Nanobody changes at the surface of a Trichoderma barrel protein

The starting design is a 113-residue nanobody whose three CDR loops sit against a helix and a neighbouring strand of the target, a stress-response A/B barrel domain-containing protein from Trichoderma. Every effect described here rests on a computer's assessment of a predicted interface, so neither structures nor outcomes are measured.

Target sequence: MSITHLILVAFKPEAEAEAVRKVCSGVLALKDNCLTADTKTPYIKSITGGINSSPEGFTNGYTYAFVVEFNSTEDRDYYVKQDTAHRSLVDGALPYIQQLCIVDYTPGVF

Starting design: QVQLQESGGGLVQPGGSLRLSCAASGTNFQLLSGGWYRQAPGKERELVASISFFQIIEYAESVEGRFTISRDNVKNTLYLQMNSLKPEDTAMYYCRDERNDSWGQGTQVTVSS

Numbering is sequential along each chain, not by an antibody scheme. In CDR1, the binder's Asn28 and Gln30 lie against target Gln99. The Asn28 backbone hydrogen-bonds to target Gln98, and Gln30 to the backbone of target Leu100. Binder Leu32 touches target Leu94.

In CDR2, Phe53 rests on the target's hydrophobic Val90, Leu94 and Leu100, Phe54 on its His86, Arg87 and Val90, and Ile56 on its Arg87. In CDR3, Arg99 touches target Leu94 and hydrogen-bonds to the backbone of target Ile97. It also lies near the like charge of target Lys12, which hydrogen-bonds to binder Asn100.

Each trial changes the best binder so far, called the reference, and is compared with it.

Q: Trial 1 makes Phe53Arg and Phe54Arg in the starting design. What happens?

A: Predicted binding is greatly reduced. Both rings covered the target's helix around Val90, and the variant cannot be placed reliably. Two positive charges probably suit this largely nonpolar patch poorly, especially beside target Arg87.

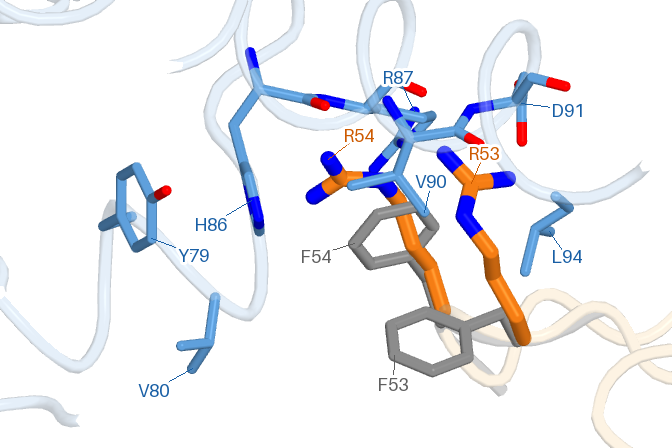
Phe53Arg and Phe54Arg are overlaid on the reference pose near target His86, Arg87, Val90 and Leu94, with old side chains gray, new ones orange and target residues blue. In every panel, a dashed line is a polar contact in that particular model; only those that persist from model to model count as bonds in the text.

Q: How does Phe54Asp fare in trial 2?

A: It ranks lower. Aspartate could in principle pair with target Arg87, but no dependable arrangement emerges. A short, charged side chain likely cannot replace the ring's broad contact with target His86, Arg87 and Val90.

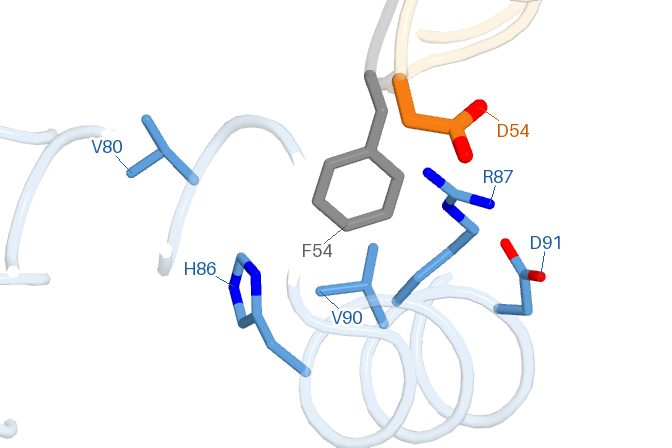
Phe54Asp is shown with target His86, Arg87, Val90 and Asp91.

Q: Trial 3 combines Gln30Ser with Arg99Tyr. What is the effect?

A: Computed binding goes down. Both original residues hydrogen-bonded to the target's backbone, at Leu100 and Ile97 respectively. Those bonds may be lost, but the new contacts are uncertain and neither change can be singled out.

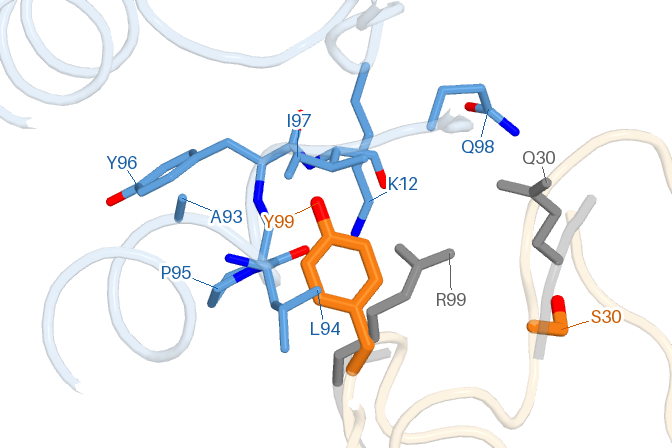
Gln30Ser and Arg99Tyr are overlaid on the reference pose near target Lys12, Leu94, Ile97 and Gln98.

Q: What do Asn28Leu and Phe54Asn do in trial 4?

A: The pair is expected to hurt. Binder Asn28 met the target's strand and Phe54 its helix, and the variant's position is unresolved. Trading the ring for a small polar amide is a plausible cause, though the leucine may contribute.

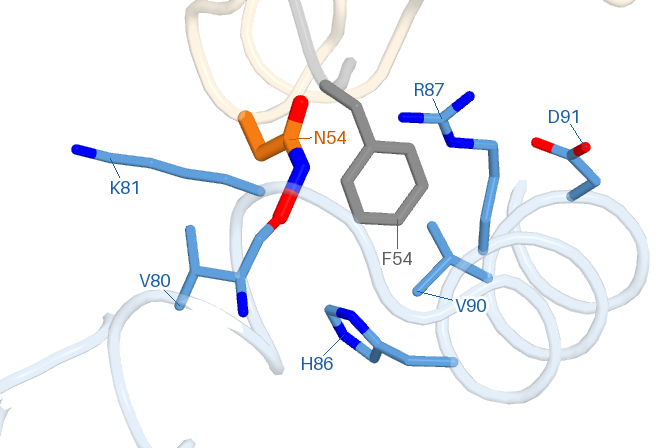
Phe54Asn appears beside target His86, Arg87 and Val90.

Q: Trial 5 pairs Asn28Thr with Phe54Tyr. How does it compare?

A: Predicted binding is essentially unchanged. Binder Thr28 keeps the strand contacts and adds a hydrogen bond to target Gln98. Tyr54 lies against target Arg87, Val90 and Asp91, hydrogen-bonding to Asp91 and the Arg87 backbone, while binder Arg99 gains a bond to the backbone of target Leu94.

However, the ring leaves target His86, and binder Ile56 leaves target Arg87. These losses, and the cost of taking polar groups out of water, may offset the gains. Neither change is kept.

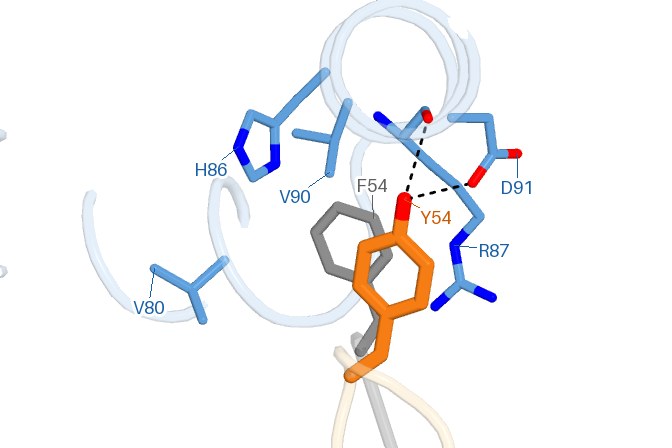
Phe54Tyr is drawn with target His86, Arg87, Val90 and Asp91.

Q: What follows from Asn28Asp in trial 6?

A: The design ranks about the same and is not adopted. Asp28 only grazes target Gln98 and Gln99, and the backbone hydrogen bond is gone. This suggests that the original contacts at this position contribute little.

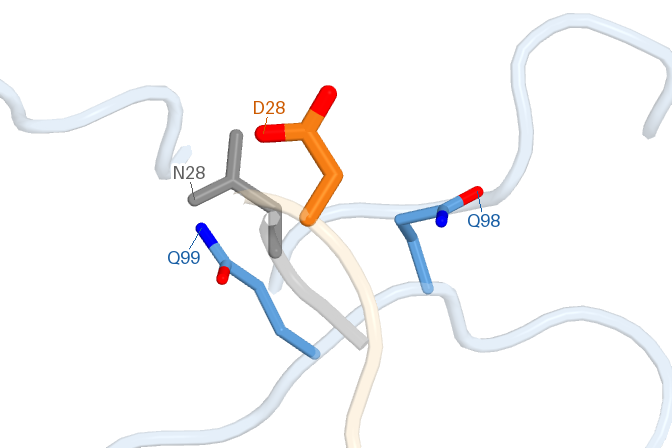
Asn28Asp is shown next to target Gln98 and Gln99.

Q: Trial 7 makes Gln30Ser and Phe54Asn. Where does it rank?

A: It ranks lower. Both side chains shrink, and no trustworthy placement results. Serine may fall short of the target's Leu100 backbone, and asparagine may cover less of its helix, but their effects cannot be separated.

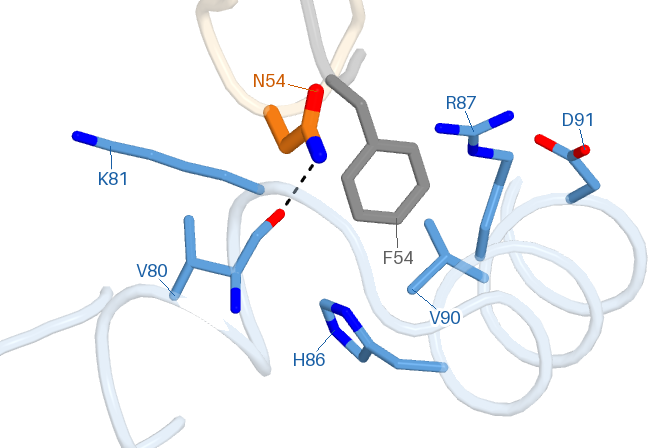
Phe54Asn is drawn among target His86, Arg87, Val90 and Asp91.

Q: Trial 8 tries Phe54Leu alone. What is the result?

A: Predicted binding is reduced. Leucine is nonpolar like phenylalanine, yet its contacts cannot be established. Hydrophobicity alone seems insufficient here, and the surface around target Arg87 and Val90 may favor a large, flat ring.

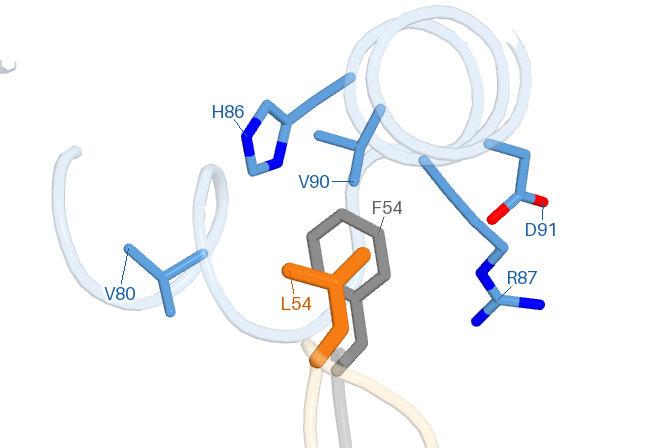
Phe54Leu appears with target His86, Arg87 and Val90.

Q: How do Asn28Arg and Arg99Trp fare in trial 9?

A: Together they are expected to hurt. The variant has no clear position on the target. Tryptophan may be too bulky beside target Leu94, or the new arginine may disturb the contact with target Gln98 and Gln99.

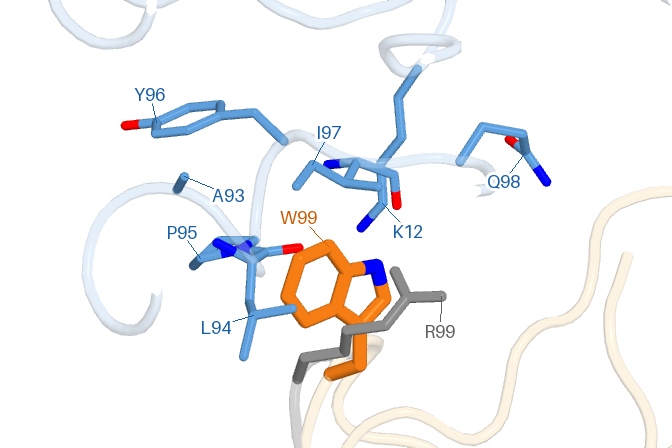
Arg99Trp is overlaid on the reference pose near target Lys12, Leu94 and Ile97.

Q: What does Phe54Ser do in trial 10?

A: Computed binding goes down. The new geometry is uncertain, but serine is probably too small and polar to cover the target's helix from His86 to Val90 as the ring did.

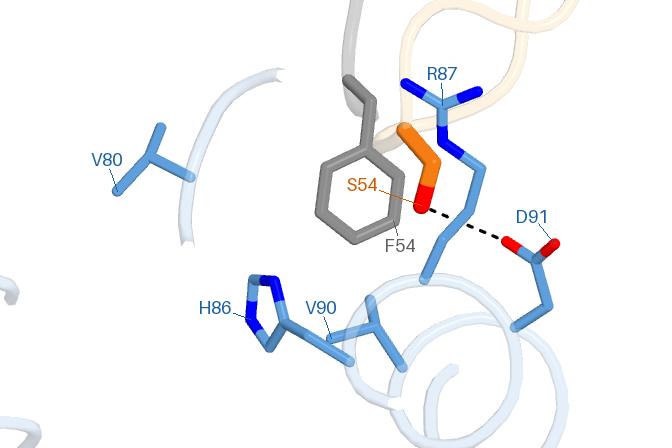
Phe54Ser is shown beside target His86, Arg87 and Val90.

Q: Trial 11 joins Phe54Arg with Arg99Gln. What happens?

A: The variant ranks lower, so the starting design is still the reference. Glutamine removes a positive charge near target Lys12, while arginine replaces the ring beside target Arg87. The ring's loss may outweigh any relief, though there is no reliable structure to confirm it.

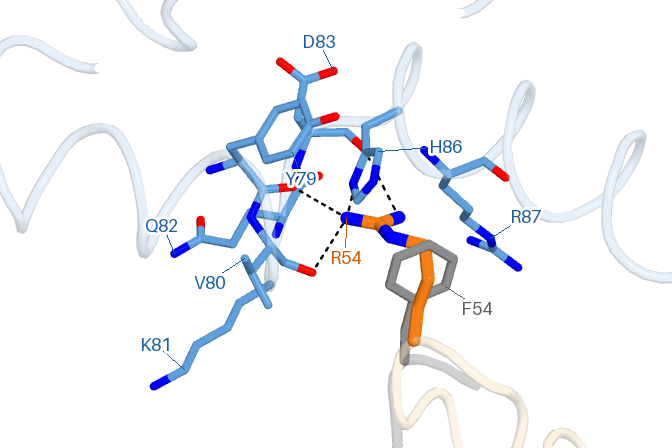
Phe54Arg is drawn with target Val80, Asp83, His86 and Arg87.

Q: Trial 12 makes Phe29Lys and Asn100Asp. What is the effect?

A: Predicted binding is improved, and both changes enter the new reference. Binder Phe29 only brushed target Gln98, and Lys29 has no consistent partner. Asp100 makes slight contact with target Lys12, where Asn100 had a hydrogen bond, and binder Arg99 is no longer close to that lysine.

A better charge balance around target Lys12 may be responsible. The direct contacts do not explain the gain, however, and neither change is tested alone.

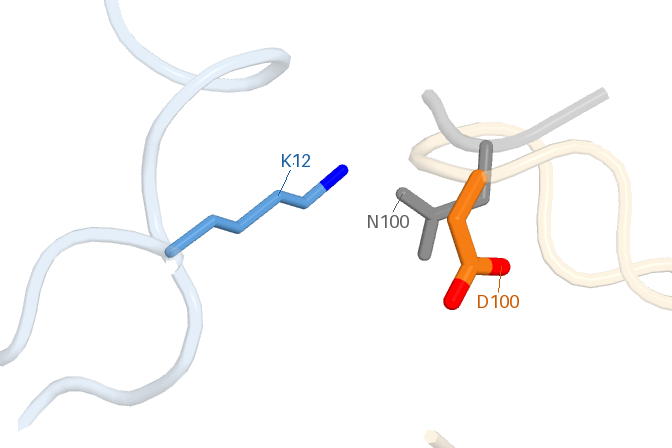
Asn100Asp is shown with target Lys12.

Q: How does Phe53Leu compare in trial 13?

A: It ranks lower. Phenylalanine spanned target Val90, Leu94 and Leu100, whereas leucine reaches only Leu100. Binder Arg99 also comes into contact with target Lys12. The larger ring appears necessary to bridge the target's helix and strand.

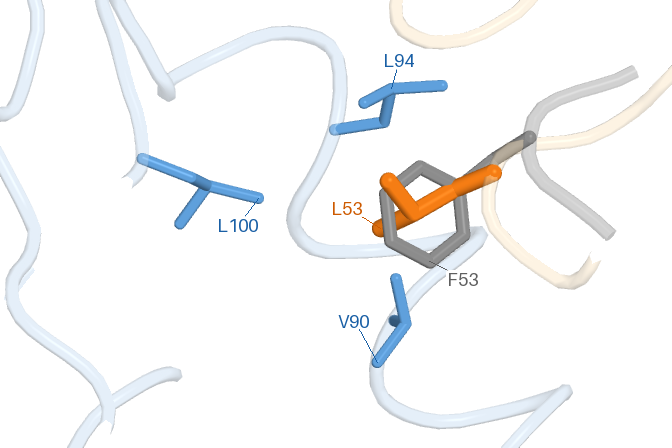
Phe53Leu appears with target Val90, Leu94 and Leu100.

Q: Trial 14 makes Phe54Arg on its own. What is the result?

A: Computed binding goes down sharply, and the complex cannot be modelled with confidence. This one change is enough for a large loss, probably because it removes the ring and brings a like charge toward target Arg87.

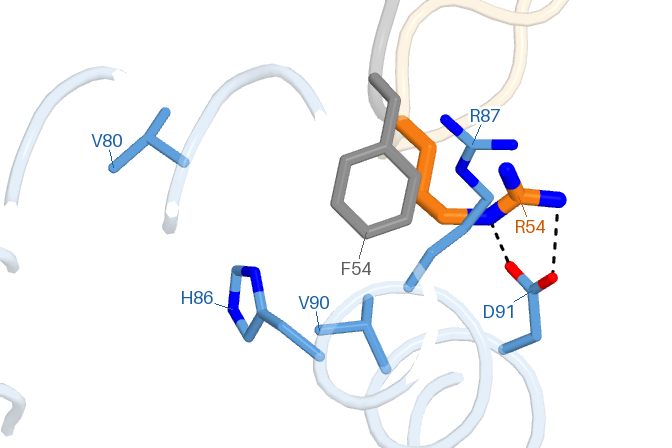
Phe54Arg is shown near target His86, Arg87, Val90 and Asp91.

Q: What follows from Ile56Gly in trial 15?

A: The change is expected to hurt. Isoleucine leaned on target Arg87, and glycine, with no side chain, holds no lasting contact. Lost packing or a more flexible CDR2 could account for the result.

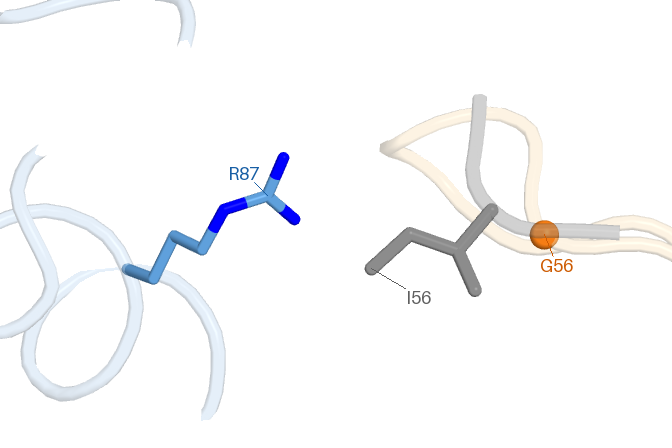
Ile56Gly is drawn beside target Arg87.

Q: Trial 16 combines Asn28Val and Leu32Glu. Where does it rank?

A: It ranks far lower. In the reference, binder Asn28 touches target Gln98, and Leu32 sits against target Leu94 and Leu100. The variant's contacts are unknown. A charge against those leucines is the likelier cause, since position 28 tolerated threonine and aspartate, but the trial does not isolate it.

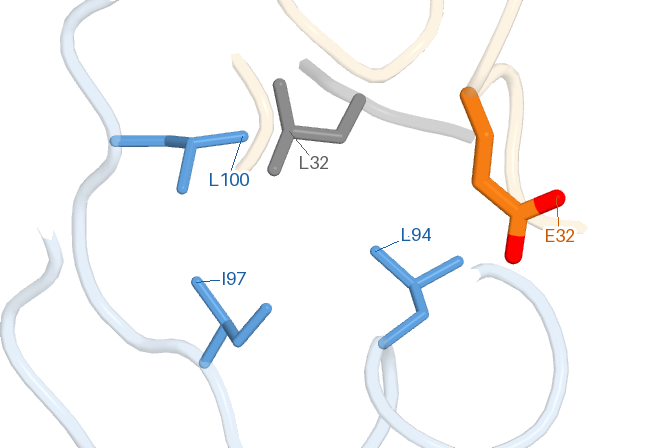
Leu32Glu appears with target Leu94, Ile97 and Leu100.

Q: What does Arg99Ile do in trial 17?

A: Predicted binding is greatly improved, and the change is kept. Isoleucine holds the contact with target Leu94 but gives up the hydrogen bond to the backbone of target Ile97. Binder Lys29 now meets target Gln98, while Gln30 gains a backbone-to-backbone hydrogen bond with that residue and rests against target Leu100. Binder Leu32 loses contact with target Leu100, and Ile56 with target Arg87.

A compact, uncharged side chain probably suits the surface at target Leu94 better, and may let CDR1 settle closer to the strand.

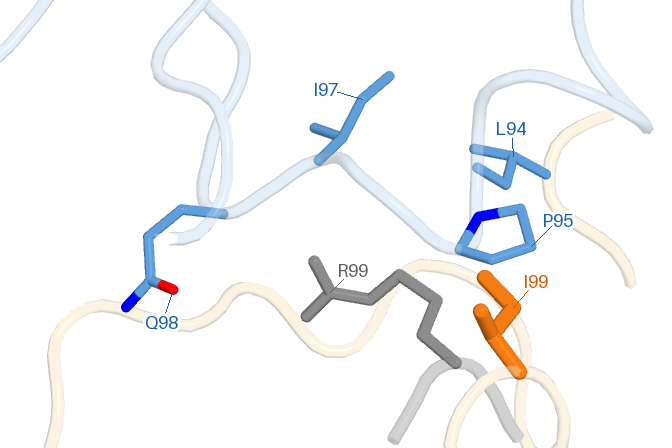
Arg99Ile is shown with target Leu94, Pro95, Ile97 and Gln98.

The best design overall carries Phe29Lys, Arg99Ile and Asn100Asp. It ranks far higher than the start, with moderate confidence in its predicted interface. In that model, binder Asp100 forms a salt bridge with target Lys12, Lys29 touches target Lys12 and Gln98, and Leu32 touches target Leu94 and Ile97.

Final design: QVQLQESGGGLVQPGGSLRLSCAASGTNKQLLSGGWYRQAPGKERELVASISFFQIIEYAESVEGRFTISRDNVKNTLYLQMNSLKPEDTAMYYCRDEIDDSWGQGTQVTVSS

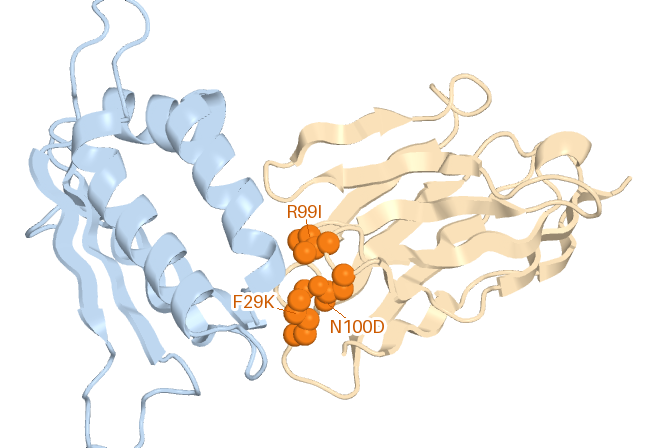
The whole final complex shows the target in pale blue and the binder in pale orange, with Phe29Lys, Arg99Ile and Asn100Asp as orange spheres.

Against this target, the predictions favor nonpolar cover for its Val90, Leu94 and Leu100. On the binder, that means phenylalanine at 53, phenylalanine or tyrosine at 54, isoleucine at 99 and probably leucine at 32. Isoleucine is also preferred to glycine at 56. Around this core, they favor Gln30 along the target's strand and Asp100 facing its Lys12, together with Lys29, although these positions are tested only in paired changes. Binder position 28 appears more forgiving.

The predictions argue against small, aliphatic or charged replacements for the ring at binder position 54, a smaller side chain at 53, and charges facing the hydrophobic patch. Extra hydrogen bonds do not by themselves raise computed binding, and a well-fitted nonpolar side chain can be worth the loss of one.